Target, an archaeal IrrE N-terminal-like domain-containing protein: MDNTKDSSNMSLDYLFKLFKTSLDTHKIFFYQDNRNYGYISKDTIYISDSYPIKQQVLTIAHEILHFHPKFLSYTIKSERMNECAEFAITRFAKKILHNRKDIANLVREAYNFAKKRDQDVQREEKEYLELVKISCSSPNPDERVRAKTKLDNLPPF

Starting minibinder: SLPRFQFRIIKNIEYLTNKLEVAADNVEAGKGGDPEKILQVVEMLIFTAEAVLEEIKDSGDPDEEQIRKLRRLLRRLKRLKRQVERLIAS

All structures and outcomes here are computational predictions, not laboratory measurements.

## Variant 1

Which is predicted to bind more tightly, the starting binder or a variant with lysine in place of Leu20?

Result: The starting binder, by far, so it remains the incumbent. Leu20, on the binder's first helix, makes no steady target contact, yet the variant cannot be placed reliably on the target. Lost contacts do not explain this, though a charge here may disturb the binder's own packing.

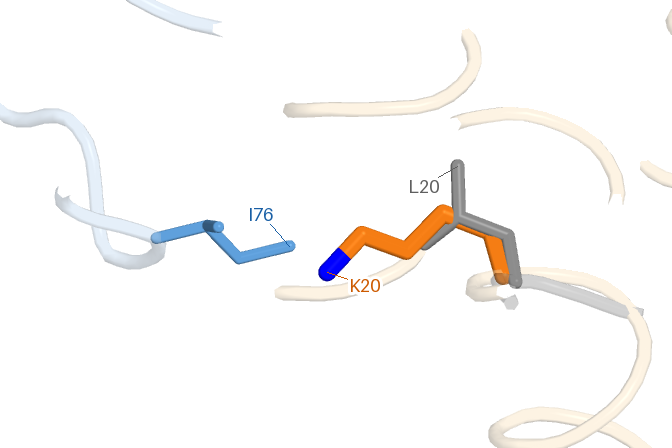
Lysine (orange) in place of Leu20 (gray), overlaid on the earlier pose, with target Ile76 (blue). The close-ups each come from a single predicted structure, whose polar contacts are dashed; the discussion ignores those that don't recur across predictions.

## Variant 2

Is binding affected by phenylalanine in place of both Ile9 and Tyr15, with lysine in place of Asp58?

Result: It seems so: predicted binding weakens sharply, and no dependable pose emerges. In the incumbent, Ile9 nestles among target Glu83, Cys84 and Phe87, Tyr15 lies against target Arg80, and Asp58 grazes target Arg91. A ring may crowd position 9, or lysine may repel Arg91, but the edits cannot be separated.

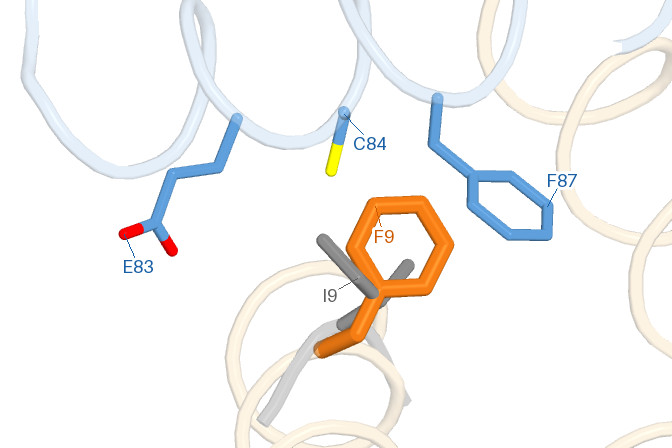
Phenylalanine in place of Ile9, overlaid on the earlier pose, with target Glu83, Cys84 and Phe87.

## Variant 3

What would you expect from methionine in place of Gln6 and leucine in place of Val52?

Result: Probably stronger binding, and this variant becomes the incumbent. Position 6 has no steady target contact before or after, while position 52, on the second helix, still rests against target Phe87. The longer leucine may fit that ring better, although neither edit is tested alone.

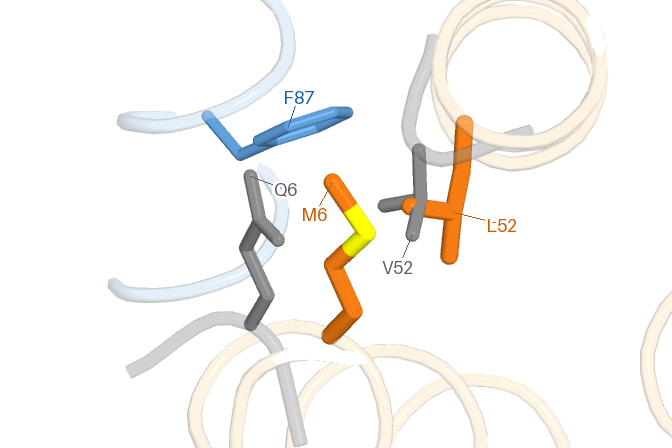
Leucine in place of Val52 and methionine in place of Gln6, with target Phe87.

## Variant 4

Is leucine in place of Phe7 likely to make the binder stickier?

Result: No, predicted binding is about the same, and the edit is dropped. Neither side chain steadily touches the target from this first-helix position, so the ring appears dispensable.

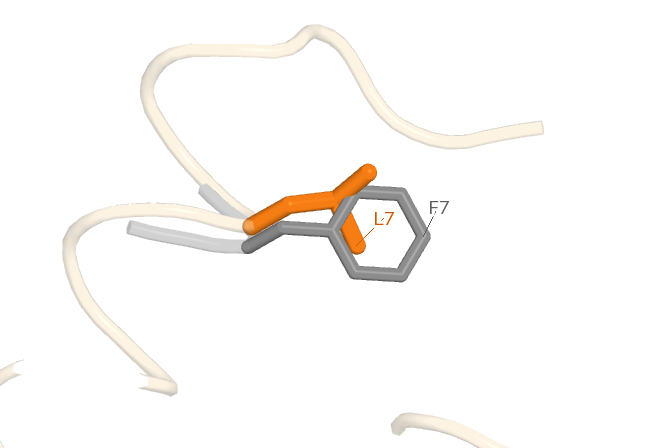
Leucine in place of Phe7, with no target residue close enough to draw.

## Variant 5

What is the net effect of glutamate in place of Phe5, glutamine in place of Arg8 and asparagine in place of Glu54?

Result: A large predicted loss, with no trustworthy pose. In the incumbent, Phe5 leans on target Phe87, Arg8 forms a salt bridge with target Glu83, and Glu54 pairs with target Arg91 and Lys95. Removing charged partners from both helices is a plausible cause, though the lost ring could contribute.

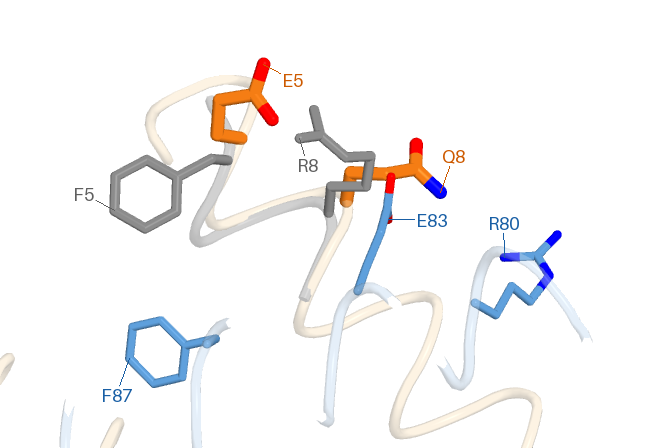
Glutamate in place of Phe5 and glutamine in place of Arg8, overlaid on the earlier pose, with target Arg80, Glu83 and Phe87.

## Variant 6

Should isoleucine in place of Ala51 count as a gain-of-binding edit?

Result: Yes, it gains predicted binding and is carried forward. From the second helix, alanine reaches only target Arg91, whereas isoleucine also meets Phe87 and Ala88, suggesting that it fills spare room. Binder Thr48 picks up a contact with Phe87 too, while binder Asp58 loses a salt bridge to Arg91.

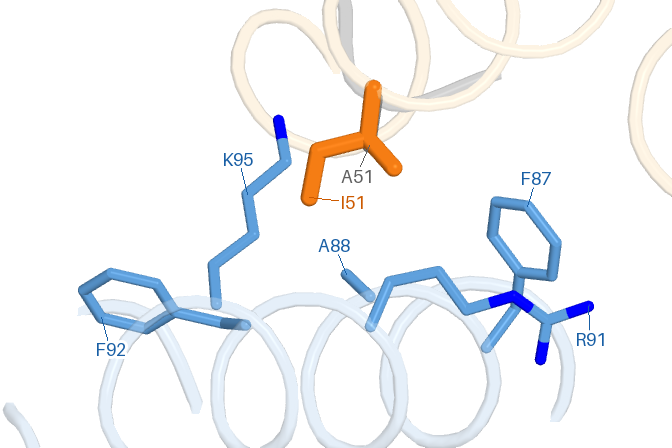
Isoleucine in place of Ala51, the old binder overlaid on the new pose, with target Phe87, Ala88, Arg91, Phe92 and Lys95.

## Variant 7

Which should bind more tightly, the incumbent or a variant with glutamate in place of both Lys11 and Lys57?

Result: Neither; the predictions look equivalent, and the incumbent stays. Position 11 only brushes target Arg80 with either charge, and position 57 has no steady contact. Both seem too peripheral for charge reversal to matter.

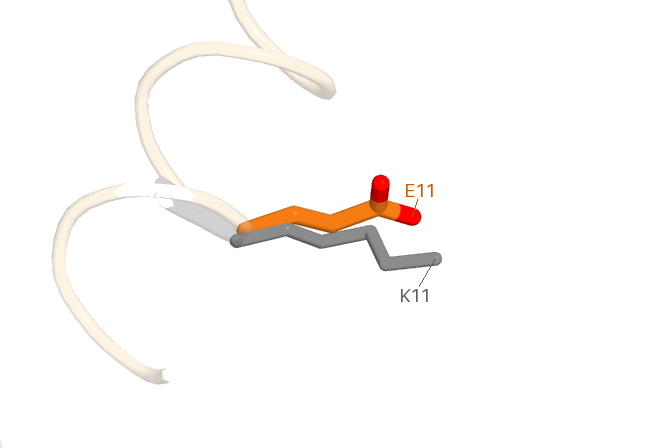
Glutamate in place of Lys11, with no target residue near enough to show.

## Variant 8

Does binding change with threonine in place of Asn12 and histidine in place of both Tyr15 and Glu36?

Result: It seems to: modelled binding is much weaker. Asn12 hydrogen-bonds to target Arg80 and Glu83, whereas threonine merely touches Arg80 and Cys84. His15 adds a hydrogen bond to Arg80, position 36 stays out of contact, and binder Thr48 no longer packs against Cys84. Losing the asparagine's bonds is a likely cause, though it is not isolated.

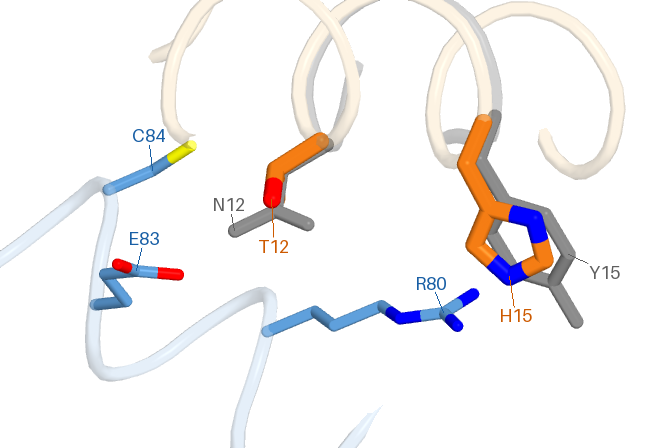
Threonine in place of Asn12 and histidine in place of Tyr15, with target Arg80, Glu83 and Cys84.

## Variant 9

What, if anything, would methionine in place of Lys37 do to binding strength?

Result: Probably nothing, so the incumbent stands. Lys37, early in the second helix, lies against target Tyr74 and Thr75; methionine just skims Tyr74, and binder Ile51 loses touch with target Phe87. These contacts apparently contribute little.

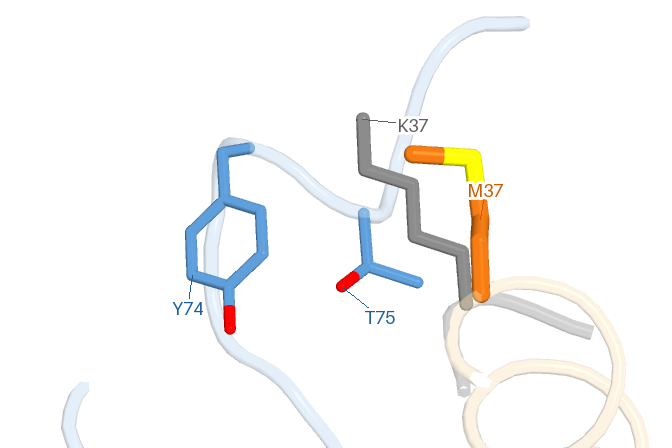
Methionine in place of Lys37, with target Tyr74 and Thr75.

## Variant 10

Are lysine in place of Glu36 and phenylalanine in place of Leu45 likely to make the binder stickier?

Result: No, it is predicted to be less sticky. Position 36 still makes no steady contact. Phe45 keeps leucine's contact with target Cys84 and adds Met81, but binder Met44 and Thr48 lose their packing on Cys84, and binder Ile51 leaves target Phe87. The bulky ring may prop its neighbours away.

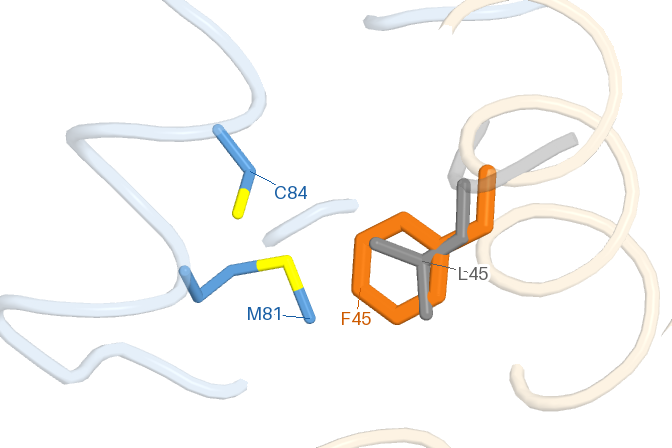
Phenylalanine in place of Leu45, with target Met81 and Cys84.

## Variant 11

What is the net effect of serine in place of Ile9, leucine in place of Lys37 and alanine in place of Leu52?

Result: A large loss in predicted binding, leaving the pose uncertain. Ile9 and Leu52 both touch target Phe87 in the incumbent, so shrinking them probably strips nonpolar cover from that ring. Lys37 is a weaker suspect, since methionine is tolerated there.

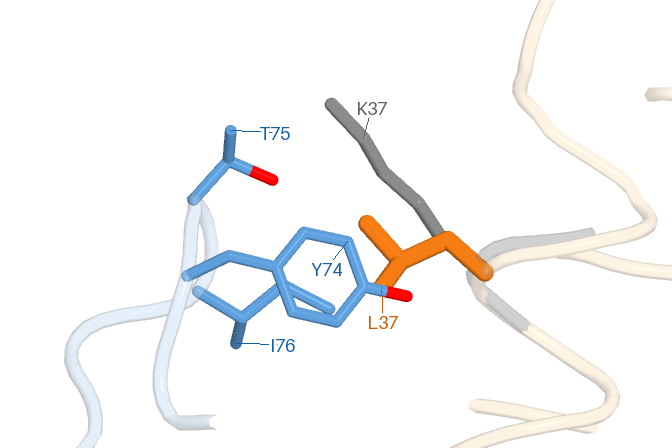
Leucine in place of Lys37, overlaid on the earlier pose, with target Tyr74, Thr75 and Ile76.

## Variant 12

Do tryptophan in place of Phe5 and leucine in place of Phe47 make a gain-of-binding variant?

Result: No, computed binding falls steeply. Trp5 still meets target Phe87. Phe47 spans target Lys70, Phe71, Ala88 and Phe92, but leucine retains only Phe71, and binder Thr48 also loses Ala88. This suggests that the patch needs a broad ring, although tryptophan's bulk may share the blame.

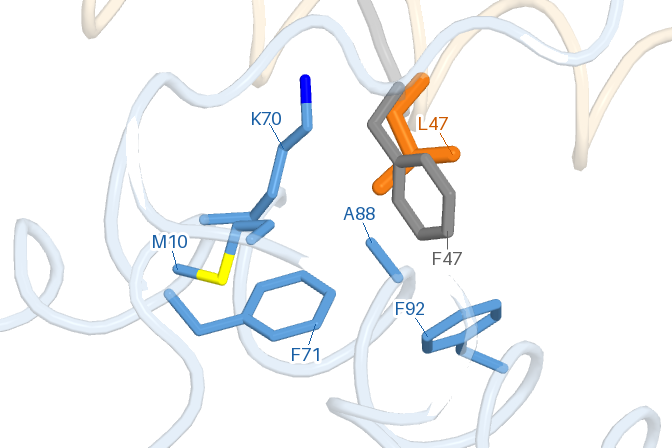
Leucine in place of Phe47, with target Met10, Lys70, Phe71, Ala88 and Phe92.

## Variant 13

Which should hold the target more tightly, the incumbent or a variant with tyrosine in place of Ile9?

Result: The incumbent, by a wide predicted margin. This edit alone leaves the binder without a reliable pose. The space that isoleucine fills between target Glu83, Cys84 and Phe87 is probably too tight for a ring, consistent with variant 2.

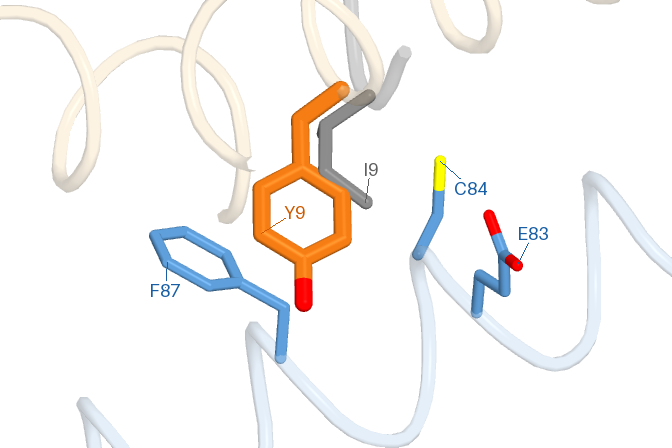
Tyrosine in place of Ile9, with target Glu83, Cys84 and Phe87.

## Variant 14

Is binding affected by glutamate in place of Lys19, arginine in place of Lys78 and alanine in place of Val84?

Result: It does not appear to be in the prediction, and the edits are set aside. Position 19 is on the binder's first helix and the others are on its third. None steadily engages the target, before or after.

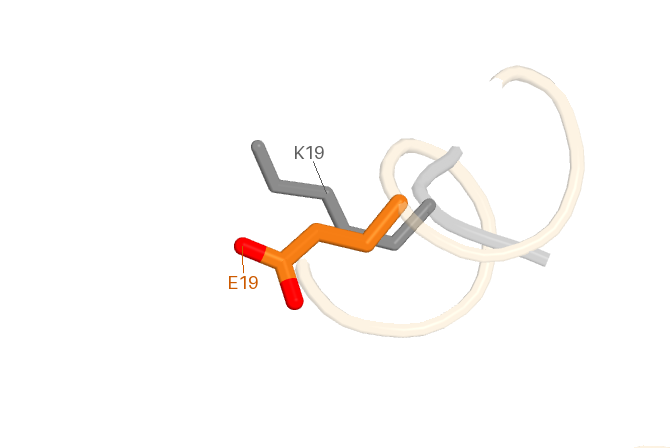
Glutamate in place of Lys19, with no target residue within drawing range.

## Variant 15

What would you expect methionine in place of Leu45 to do to binding?

Result: Probably weaken it. Both side chains touch target Cys84, but binder Ile51 loses contact with target Ala88. Taken with variant 10, this suggests that leucine's compact, branched shape helps seat the second helix.

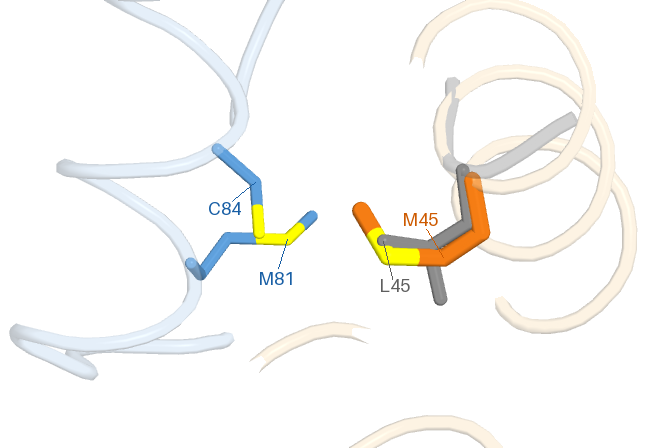
Methionine in place of Leu45, with target Met81 and Cys84.

## Variant 16

Is leucine in place of Phe5 likely to make the binder stickier?

Result: No, predicted binding is about unchanged, and the incumbent stays. Leucine still touches target Phe87, so a ring seems unnecessary here. Other shifts may cancel out: binder Leu2, Met6 and Ile51 gain target Arg91, Phe87 and Phe92 respectively, while binder Thr48 and Ile51 leave Phe87 and binder Glu55 stops packing against Arg91.

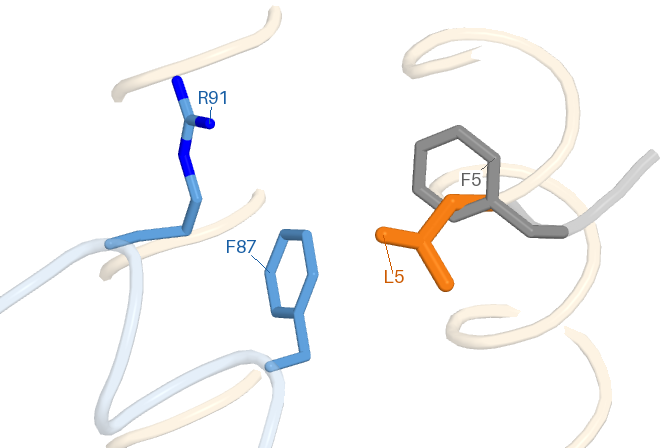
Leucine in place of Phe5, with target Phe87 and Arg91.

## Variant 17

What is the net effect of glutamate in place of each of Phe5, Lys19 and Lys37?

Result: A net gain in predicted binding, making this the incumbent. Glu5 keeps the contact with target Phe87 and adds a salt bridge to Arg91. Glu19 has no steady contact, Glu37 trades target Tyr74 and Thr75 for a glancing touch on Lys77, and binder Ile51 leaves Phe87.

The new bridge may explain the gain, though no variant isolates it. Because Glu5 is accommodated here, the loss in variant 5 more likely involves the edits at Arg8 or Glu54.

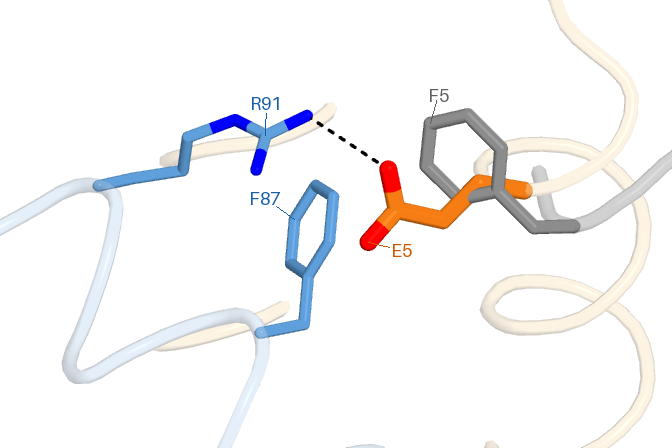
Glutamate in place of Phe5, with target Phe87 and Arg91.

## Variant 18

Do valine in place of Ile9, alanine in place of Leu16 and arginine in place of Glu55 make a gain-of-binding variant?

Result: No, it loses predicted binding. Val9 keeps target Phe87 but loses Glu83 and Cys84, and Ala16 keeps target Met81 but loses Arg80. Arg55 turns a salt bridge with target Arg91 into a meeting of like charges, and binder Glu5 loses its bridge too. Thinner packing and repulsion could both contribute, despite a new contact between binder Leu20 and Met81.

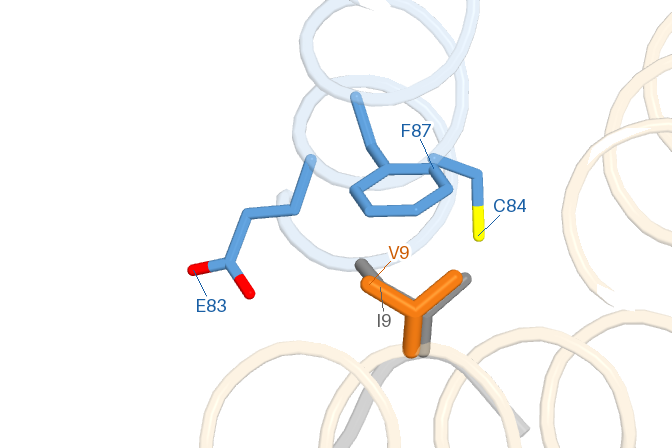
Valine in place of Ile9, with target Glu83, Cys84 and Phe87.

## What the target wants

The best design is variant 17, predicted to bind far better than the start, with a confidently modelled interface. It carries Glu5, Met6, Glu19, Glu37, Ile51 and Leu52.

Final sequence: SLPREMFRIIKNIEYLTNELEVAADNVEAGKGGDPEEILQVVEMLIFTAEILLEEIKDSGDPDEEQIRKLRRLLRRLKRLKRQVERLIAS

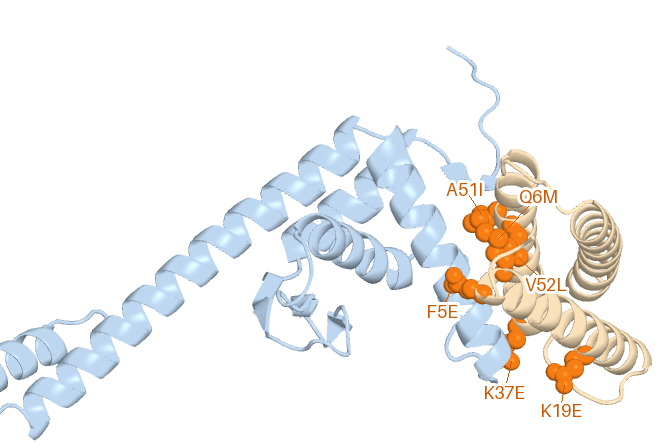
The final complex, with the target pale blue, the binder pale orange and side chains that differ from the start as orange spheres.

The predictions favor close nonpolar packing from two binder helices around target Cys84, Phe87 and Ala88. That means isoleucine at binder positions 9 and 51, leucine at 45, and probably leucine at 52 and phenylalanine at 47. Binder Val41, Met44 and Thr48 also line the interface but are never edited.

Around this core, they favor polar partners for the target's charges, judging from combined edits. Binder Arg8 pairs with target Glu83, and binder Asn12 bonds to both Glu83 and Arg80, with binder Tyr15 and Leu16 resting against that arginine. Glutamates at 5 and 55 meet target Arg91, and one at 54 meets target Lys95.

Binder positions 7, 11, 19, 37 and 57 tolerate the replacements tried in at least one variant each. The predictions argue against a ring at 9, lysine at 20 and methionine at 45. Less directly, they also disfavor a ring at 45, smaller side chains in the core, loss of the polar pairings, and positive charge beside target Arg91.